# Side-chain replacements in a minibinder against a cupin protein

This site on a cupin domain-containing protein from Pseudoclavibacter alba mixes nonpolar side chains on helices and strands with loops bearing charged residues and backbone polar groups. A binder must cover the nonpolar surface without stranding polar groups away from water.

The target sequence, possibly one domain of the protein, is: MMILTKHETLGTDKSGVRMQLIADASQTGGTATLQRVFLASNEPGASPHVHAYSFEAFFLQNGSMFFLEGECINEVRAGDVVLVPPGVHHAFAAGPCGAEANIVLTPGVERFDYFRLLAEVMEGRRPVGQLKEAGYIYDNVLVESANWEHFLLDHAITGERTEQM

The starting design, a three-helix minibinder of 78 residues, is: RESLRSLVRRFKRIIKEILDTLPFGRRRLRLAMRKAERAERYLERHGDDDDDPDSSEAYEAIRAELNRLRDRLAALFL

Predicted structure:
């Protein structure tokens, strides 16, 4: 039995996206990768992508999400569970009151080093091209969805604020 | 410690590299590039002065965009 009570957290109170890195695949014997996400109101989440290896489960804890699966977009709310089989294109974004979800990948993918690489890229210490390789290494292949981009714009889900003068 | 000129250069380089290597977020990246270009025009007119309040405001605006871009790239792995 493992009790995990402290988590590496990415993002701040000012960030529209916060996430907790609960357990990577190596901590679960390859069985699972566990994360939490907190999205502010009108914050986009994951862009359209696909996993070839893992099944992904989202357990909605608070608020609501808009969730793309294939070409369909649905709203899911606290208490709902979203199941994404391998090979299924998906994306999500926060609803009007924000969202919190627990996320499980099974089997696990050792992926938390991506966030350390991302920090170095954003600080200018590593080239962005290493993030492209990360997509292949961590089974997270980006895809395009005009339907999703249109939906985000129509619902003002951009993560931007309009400044007052 | 980082000057506005240095920050804008780093931000633009990151945007260009993403446009060249990753297949997402083109509208977001164009908006980010426009903000970087605005900051460059400011630097051309006023120079780089870390203690100037207008320079500090431009710095914080570019910093916020860099952080939003980081958040979008982090969200890829949710």
């Amino acid at each position: 039995m493992m009790i995990l009570t402290k988590h590496e957290t990415l993002g701040t109170d000012k960030s529209g996206v916060r996430m907790q890195l609960i357990a990577d695949a190596s901590q679960t014997g390859g069985t699972a990768t566990l994360q939490r996400v907190f999205l502010a109101s009108n914050e986009p989440g994951a862009s359209p992508h696909v996993h070839a290896y893992s099944f992904e489960a989202f357990f909605l804890q608070n608020g609501s999400m808009f969730f793309l699966e294939g070409e369909c977009i649905n709203e899911v709310r606290a208490g709902d569970v979203v199941l994404v089989p391998p090979g299924v294109h998906h994306a999500f974004a926060a609803g009007p009151c924000g969202a919190e979800a627990n996320i499980v990948l099974t089997p696990g993918v050792e992926r938390f080093d991506y966030f350390r690489l991302l920090a170095e890229v954003m600080e200018g210490r590593r080239p962005v091209g290493q993030l492209k390789e990360a997509g292949y290494i961590y089974d997270n292949v980006l895809v395009e969805s005009a339907n999703w981009e249109h939906f985000l714009l129509d619902h003002a889900i951009t993560g931007e604020r309009t400044e007052q003068m | 410690r980082e000057s506005l000129r240095s920050l804008v250069r780093r931000f633009k380089r990151i945007i260009k590299e993403i446009l060249d290597t990753l297949p997402f977020g083109r509208r977001r990246l164009r908006l980010a590039m426009r903000k970087a270009e605005r900051a460059e025009r400011y630097l051309e007119r006023h120079g780089d002065d870390d203690d100037d309040p207008d320079s500090s405001e431009a710095y914080e605006a570019i910093r916020a965009e860099l952080n939003r871009l980081r958040d979008r790239l982090a969200a890829l792995f949710l």

All structures are computed, and changes in binding reflect how a prediction model rates each interface, with nothing measured. Each candidate is built from, and compared with, the best design so far.

## F77N

The binder's Phe77, at the end of helix 3, packs against target Arg111, Tyr114, Phe115 and their neighbours. Its replacement is predicted to be severely damaging. No reliable binding arrangement emerges, probably because a small polar amide cannot cover this largely nonpolar surface.

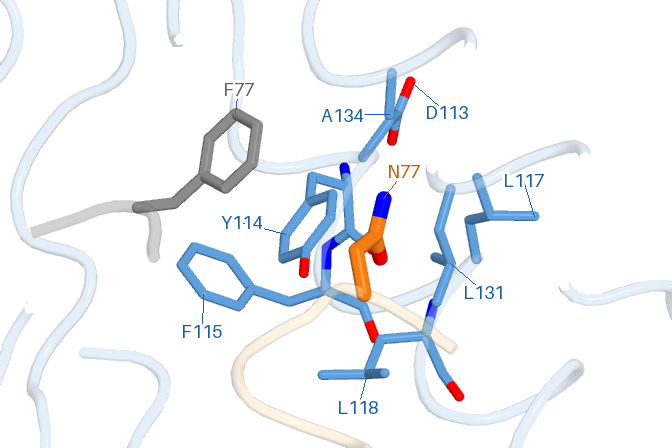
F77N is overlaid on the earlier pose near target Tyr114, Phe115 and Leu118, with the old side chain gray, the new one orange and target residues blue. The close-ups each come from a single predicted structure, whose polar contacts are dashed; a bond that most other predictions lack is treated as absent in the text.

## I14K + F24R + L31I

Binder Ile14 rests on target Met122, Phe24 lies against target Leu142, and Leu31 grazes target Glu160. The predicted effect is strongly negative. The model cannot place the binder with confidence. Putting charges at two nonpolar contacts is a plausible cause, though neither is tested alone.

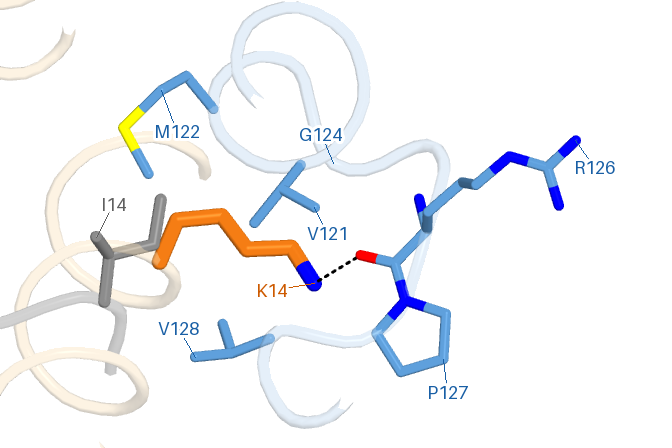
I14K is shown near target Val121, Met122 and Val128.

## E17W

Glu17, in binder helix 1, touches target Val128 and hydrogen-bonds to its backbone. Tryptophan is predicted to be tolerated. The ring reaches target Val128, Leu131 and Lys132, perhaps making up for the lost hydrogen bond, but it is not carried forward.

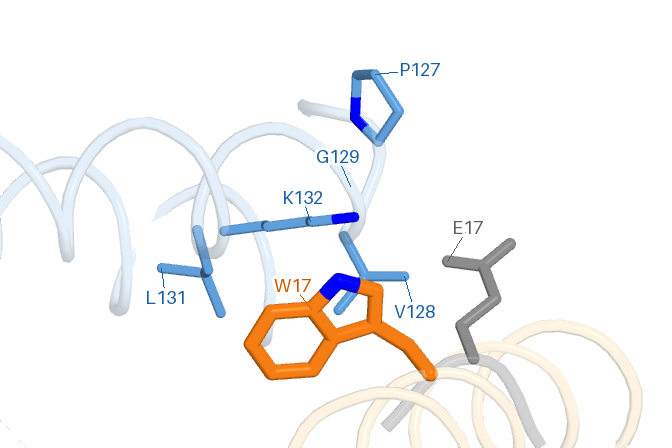
E17W is shown with target Val128, Leu131 and Lys132.

## L73V

In helix 3, binder Leu73 contacts target Leu118 and Leu131, and its backbone bonds to target Tyr114. The predicted effect is neutral, so leucine stays. Valine keeps only the Leu118 contact, while new salt bridges to target Glu123 may compensate.

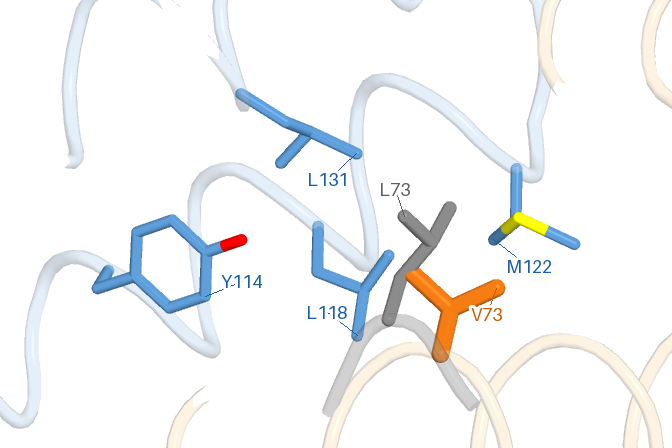
L73V is shown among target Tyr114, Leu118, Met122 and Leu131.

## R13K + L69Q + A75M

Binder Arg13 skims target Gly124, Leu69 leans on target Met122, and Ala75 meets target Gly45. This candidate is predicted to be tolerated, without gain, and is set aside. Gln69 has no lasting contact, whereas Met75 extends to target Val17, Val37, Leu39 and Phe92. The two changes may offset each other.

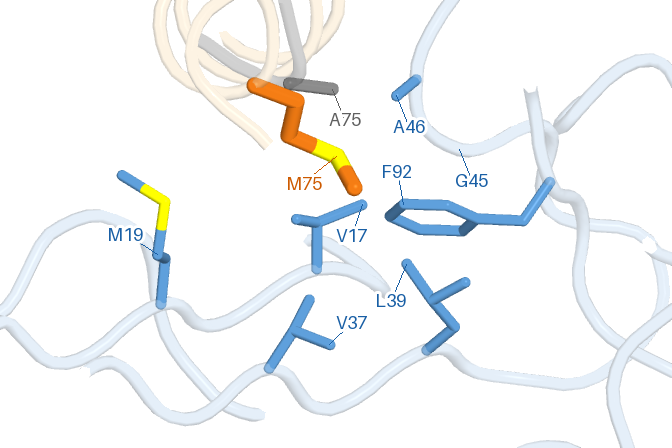
A75M is shown with target Val17, Val37, Leu39, Gly45 and Phe92.

## A74L

The methyl group of binder Ala74 sits against target Phe115. Leucine is predicted to be damaging. It adds contacts with target Leu10 and Leu118, so the contact pattern does not explain the loss. Crowding beneath helix 3 is one possibility.

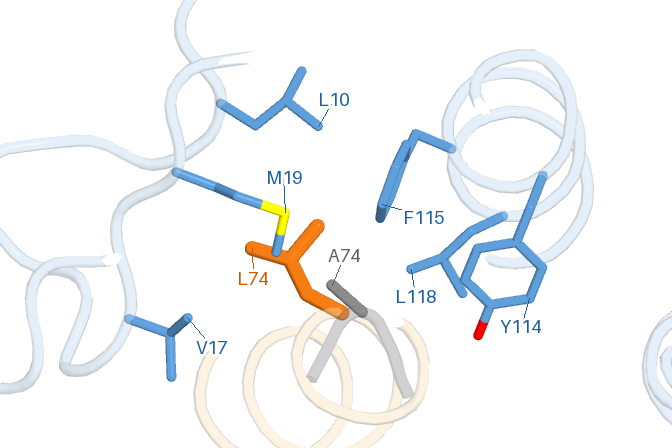
A74L is shown beside target Leu10, Phe115 and Leu118.

## T21G + L22Q + L78F

Binder Thr21 brushes target Val128, Leu22 lies on target Lys132, and the terminal Leu78 nestles among target Met19, Val37, Phe92 and Ile103. Here the predicted effect is negative. Phe78 keeps those partners, but Gln22 makes little contact, and the binder shifts, detaching its Arg10 and Ile14 from target Met122. Weaker anchoring of helix 1 may be responsible, although no single replacement can be blamed.

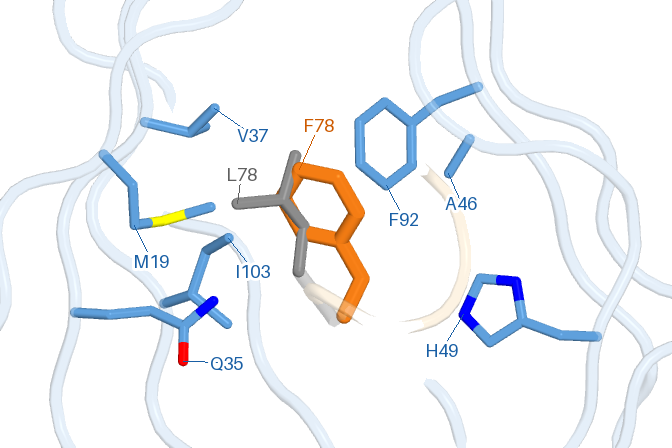
L78F is shown among target Met19, Val37, Phe92 and Ile103.

## R28K

Arg28, in binder helix 2, has no persistent partner on the target. With lysine, predicted binding is essentially unchanged, and arginine is retained. Lys28 hydrogen-bonds to the backbone of target Thr158, a bond that may be worth little when water competes for it.

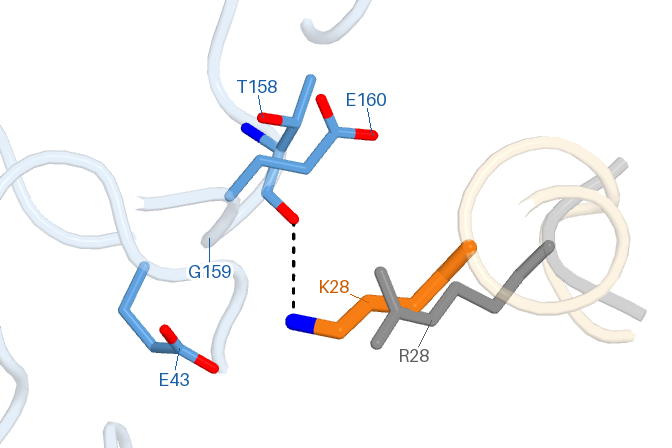
R28K is shown near target Thr158, Gly159 and Glu160.

## L78Y

Binder Leu78, which contacts target Met19, Val37, Phe92 and Ile103, is now replaced alone. Tyrosine is predicted to be damaging. It keeps those contacts and adds target Ala46 and Phe58, while its backbone bonds to target His49 and His51. Burying a hydroxyl or fitting a larger ring in this pose may carry a cost.

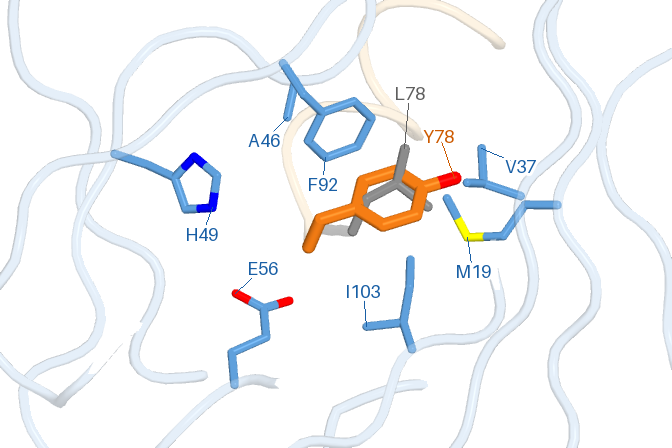
L78Y is shown with target Met19, Val37, His49, Phe92 and Ile103.

## F77I

Isoleucine replaces the binder ring that lies against target Arg111, Tyr114 and Phe115. The predicted effect is sharply negative. The binder moves, Ile77 settles on target Leu118 and Leu131, and binder Glu17 loses its bond to target Val128. Nonpolar character alone seems insufficient, and branching next to the backbone may fit poorly here.

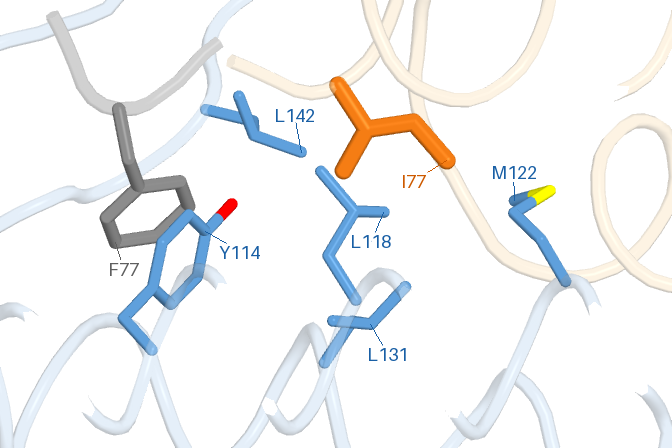
F77I is shown near target Tyr114, Leu118 and Leu131, with the old binder laid onto the new pose.

## I14W + R70W + A75Y

Binder Ile14 and Arg70 both touch target Met122, Arg70 also reaches target Leu118, and Ala75 faces target Gly45. The combination is predicted to be highly damaging. No dependable pose is found. Three bulky rings may keep the helices from seating, but their individual roles are unresolved.

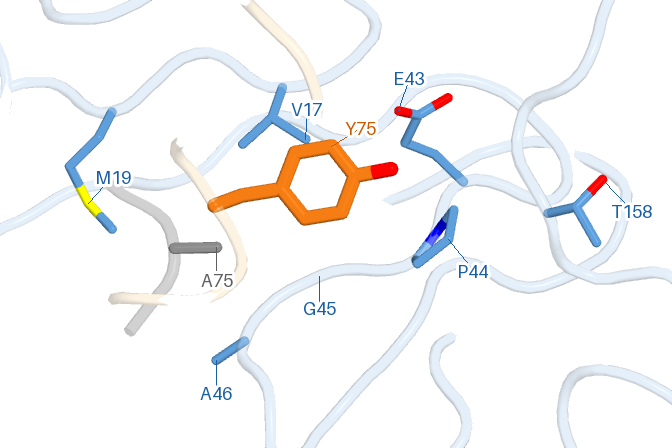
A75Y is shown near target Val17, Pro44, Gly45 and Ala46.

## R10K + L69S + F77Q

Binder Arg10 bonds to the backbone of target Met122, Leu69 touches the same residue, and Phe77 covers target Tyr114 and Phe115. The predicted effect is large and negative. The binder's placement becomes uncertain. By analogy with F77N, the amide at position 77 could be enough to cause this, though the other replacements may contribute.

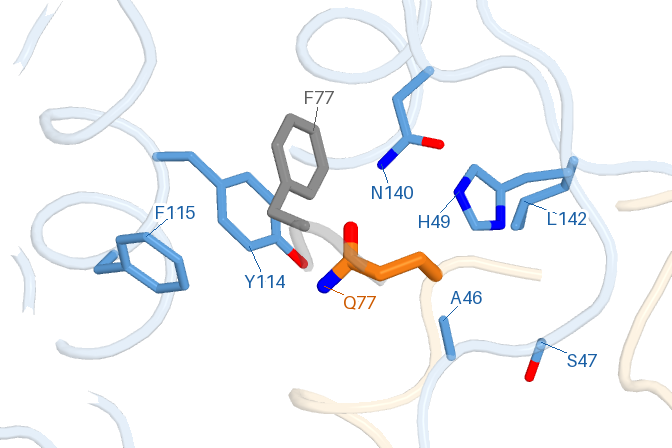
F77Q is overlaid on the earlier pose near target Tyr114, Phe115 and Asn140.

## E17D + A74P + L78V

Binder Glu17 bonds to target Val128, Ala74 touches target Phe115, and Leu78 sits by target Met19 and Val37. Together the replacements are predicted to be very damaging. Asp17 preserves the bond, but the pose changes and Val78 touches only target Phe115. Proline may distort helix 3 and valine may be too short, two explanations that cannot be separated here.

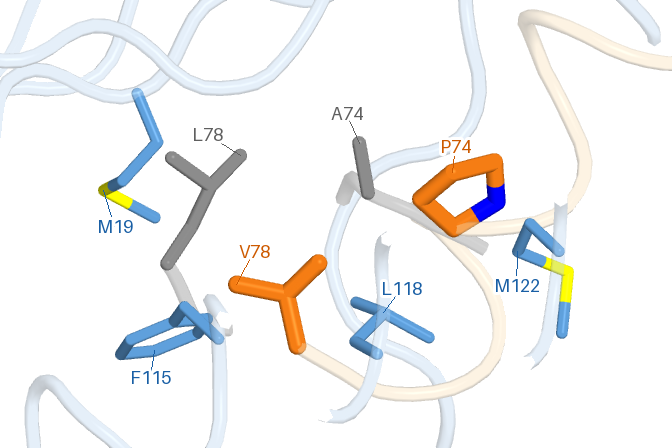
L78V and A74P are shown with target Met19, Phe115, Leu118 and Met122, with the old binder laid onto the new pose.

## G25D

Gly25, in the loop after binder helix 1, makes no regular contact with the target. Aspartate is predicted to be advantageous, and this becomes the best design so far. Asp25 lies against target Glu149, a like-charge pairing that does not explain the gain. The binder shifts, and its Arg72 bonds to the backbone of target Gly159. Replacing a flexible glycine may bias the loop toward this arrangement.

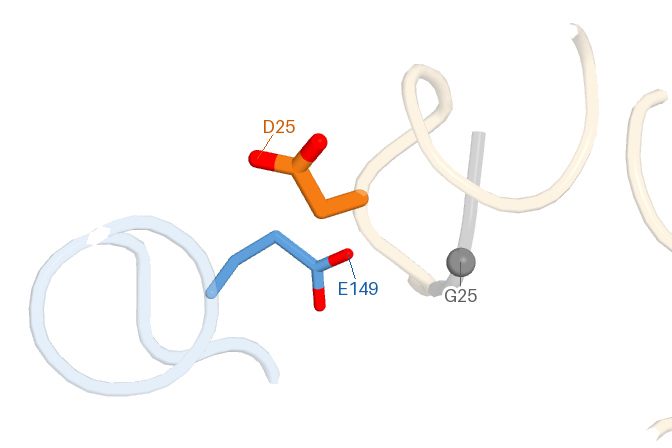
G25D is shown beside target Glu149, with the old binder laid onto the new pose.

## D25E + A75I + F77L

Binder Asp25 adjoins target Glu149, Ala75 lightly touches the target loop around Gly45, and Phe77 now rests on target Leu118, Met122, Leu131 and Leu142. The set is predicted to be tolerated and is not adopted. In another shifted pose, Glu25 bonds to target Ser47, Ile75 reaches target Val17, Met19 and Phe92, and Leu77 meets target Tyr114 and Phe115. Leucine may thus substitute for the ring, at least alongside these other changes.

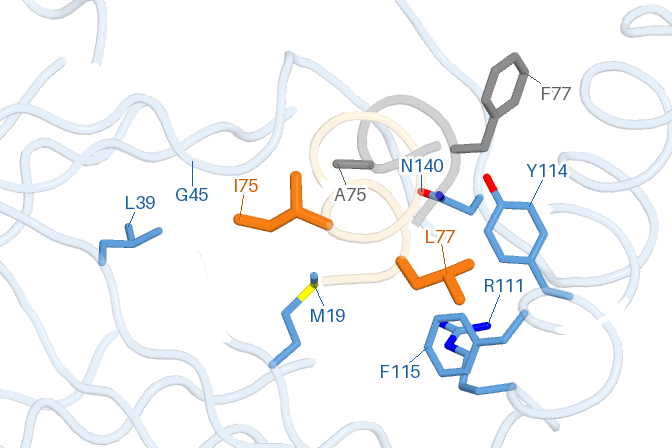
F77L and A75I are shown with target Met19, Gly45, Tyr114 and Phe115, with the old binder laid onto the new pose.

## I14V + L76I + L78F

Binder Ile14 contacts target Met122 and Val128, the Leu76 backbone bonds to target Ser47, and Leu78 now touches target Met19, Ala46 and Phe115. The predicted effect is positive, and all three replacements are carried forward. Val14 keeps the Met122 contact and Ile76 only grazes the target. Phe78 spans target Val17, Met19, Val37, Phe115 and Leu118, and its backbone bonds to target Asn140. Fuller packing may help, but L78F is not isolated, and it earlier appeared in a poorer candidate with a different pose.

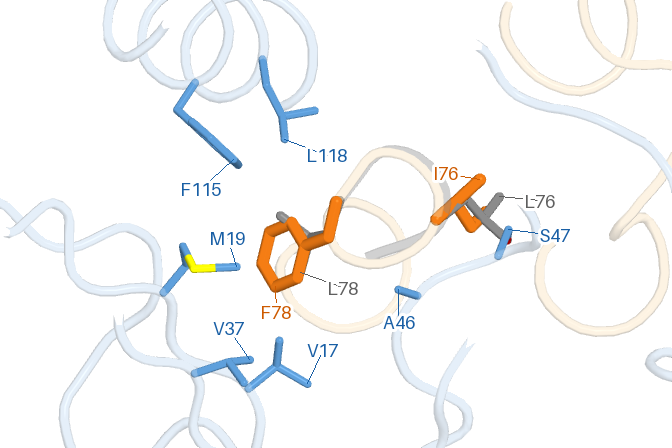
L78F and L76I are shown with target Val17, Met19, Val37, Ser47 and Phe115.

## I18E + R38F + D71R

Binder Ile18 covers target Met122 and Val128, Arg38 has no stable target partner, and Asp71 hydrogen-bonds to target Ser15 and the backbone of target Thr12. This candidate is predicted to be severely damaging and is discarded. The model yields no trustworthy complex. A charge on a nonpolar patch and the loss of a compact hydrogen-bond acceptor are both plausible causes.

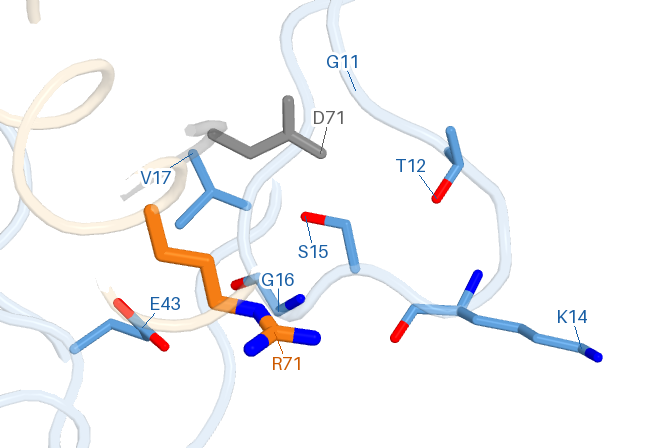
D71R is overlaid on the earlier pose near target Gly11, Thr12 and Ser15.

## What the predictions favor

The best design overall carries I14V + G25D + L76I + L78F. Its predicted binding is far better than that of the starting design, and its interface is modelled with confidence.

Its sequence is: RESLRSLVRRFKRVIKEILDTLPFDRRRLRLAMRKAERAERYLERHGDDDDDPDSSEAYEAIRAELNRLRDRLAAIFF

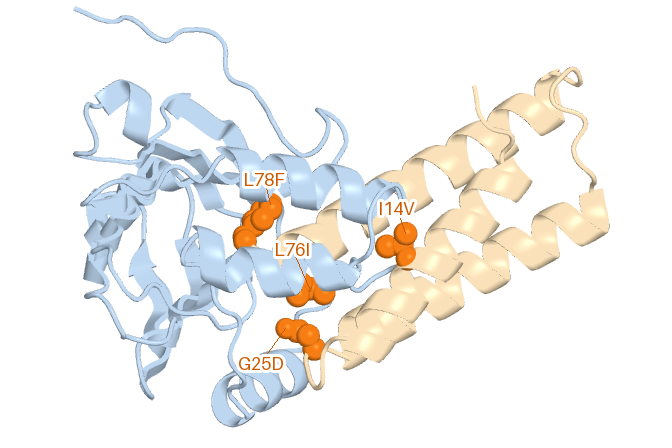
The final complex is shown with the target pale blue, the binder pale orange and side chains that differ from the start as orange spheres.

The predictions favor a nonpolar anchor at the binder's C terminus. Position 77 suits phenylalanine, finally lodged against target Leu118, Leu131 and Leu142, and possibly leucine. Position 78 suits leucine or, in the final context, phenylalanine bridging the target's strands and its Phe115 helix. Alanine fits position 74, while position 75 can accept methionine or isoleucine. Aliphatic side chains at binder positions 14, 18 and 73 cover target Met122.

Around this core, the modelled interface is largely polar. Binder Asp71 bonds to target Ser15, Arg10 and Arg70 pair with target Glu123, and Arg72 pairs with target Glu43 and Glu160, though none is tested alone. Aspartate in place of glycine at binder position 25 is the only gain traced to a single replacement.

The predictions disfavor asparagine or isoleucine at binder position 77, leucine at 74 and tyrosine at 78, each tested in the starting design. Combined replacements also caution against charges or large rings on the face of helix 1 that meets target Met122, and against proline in helix 3.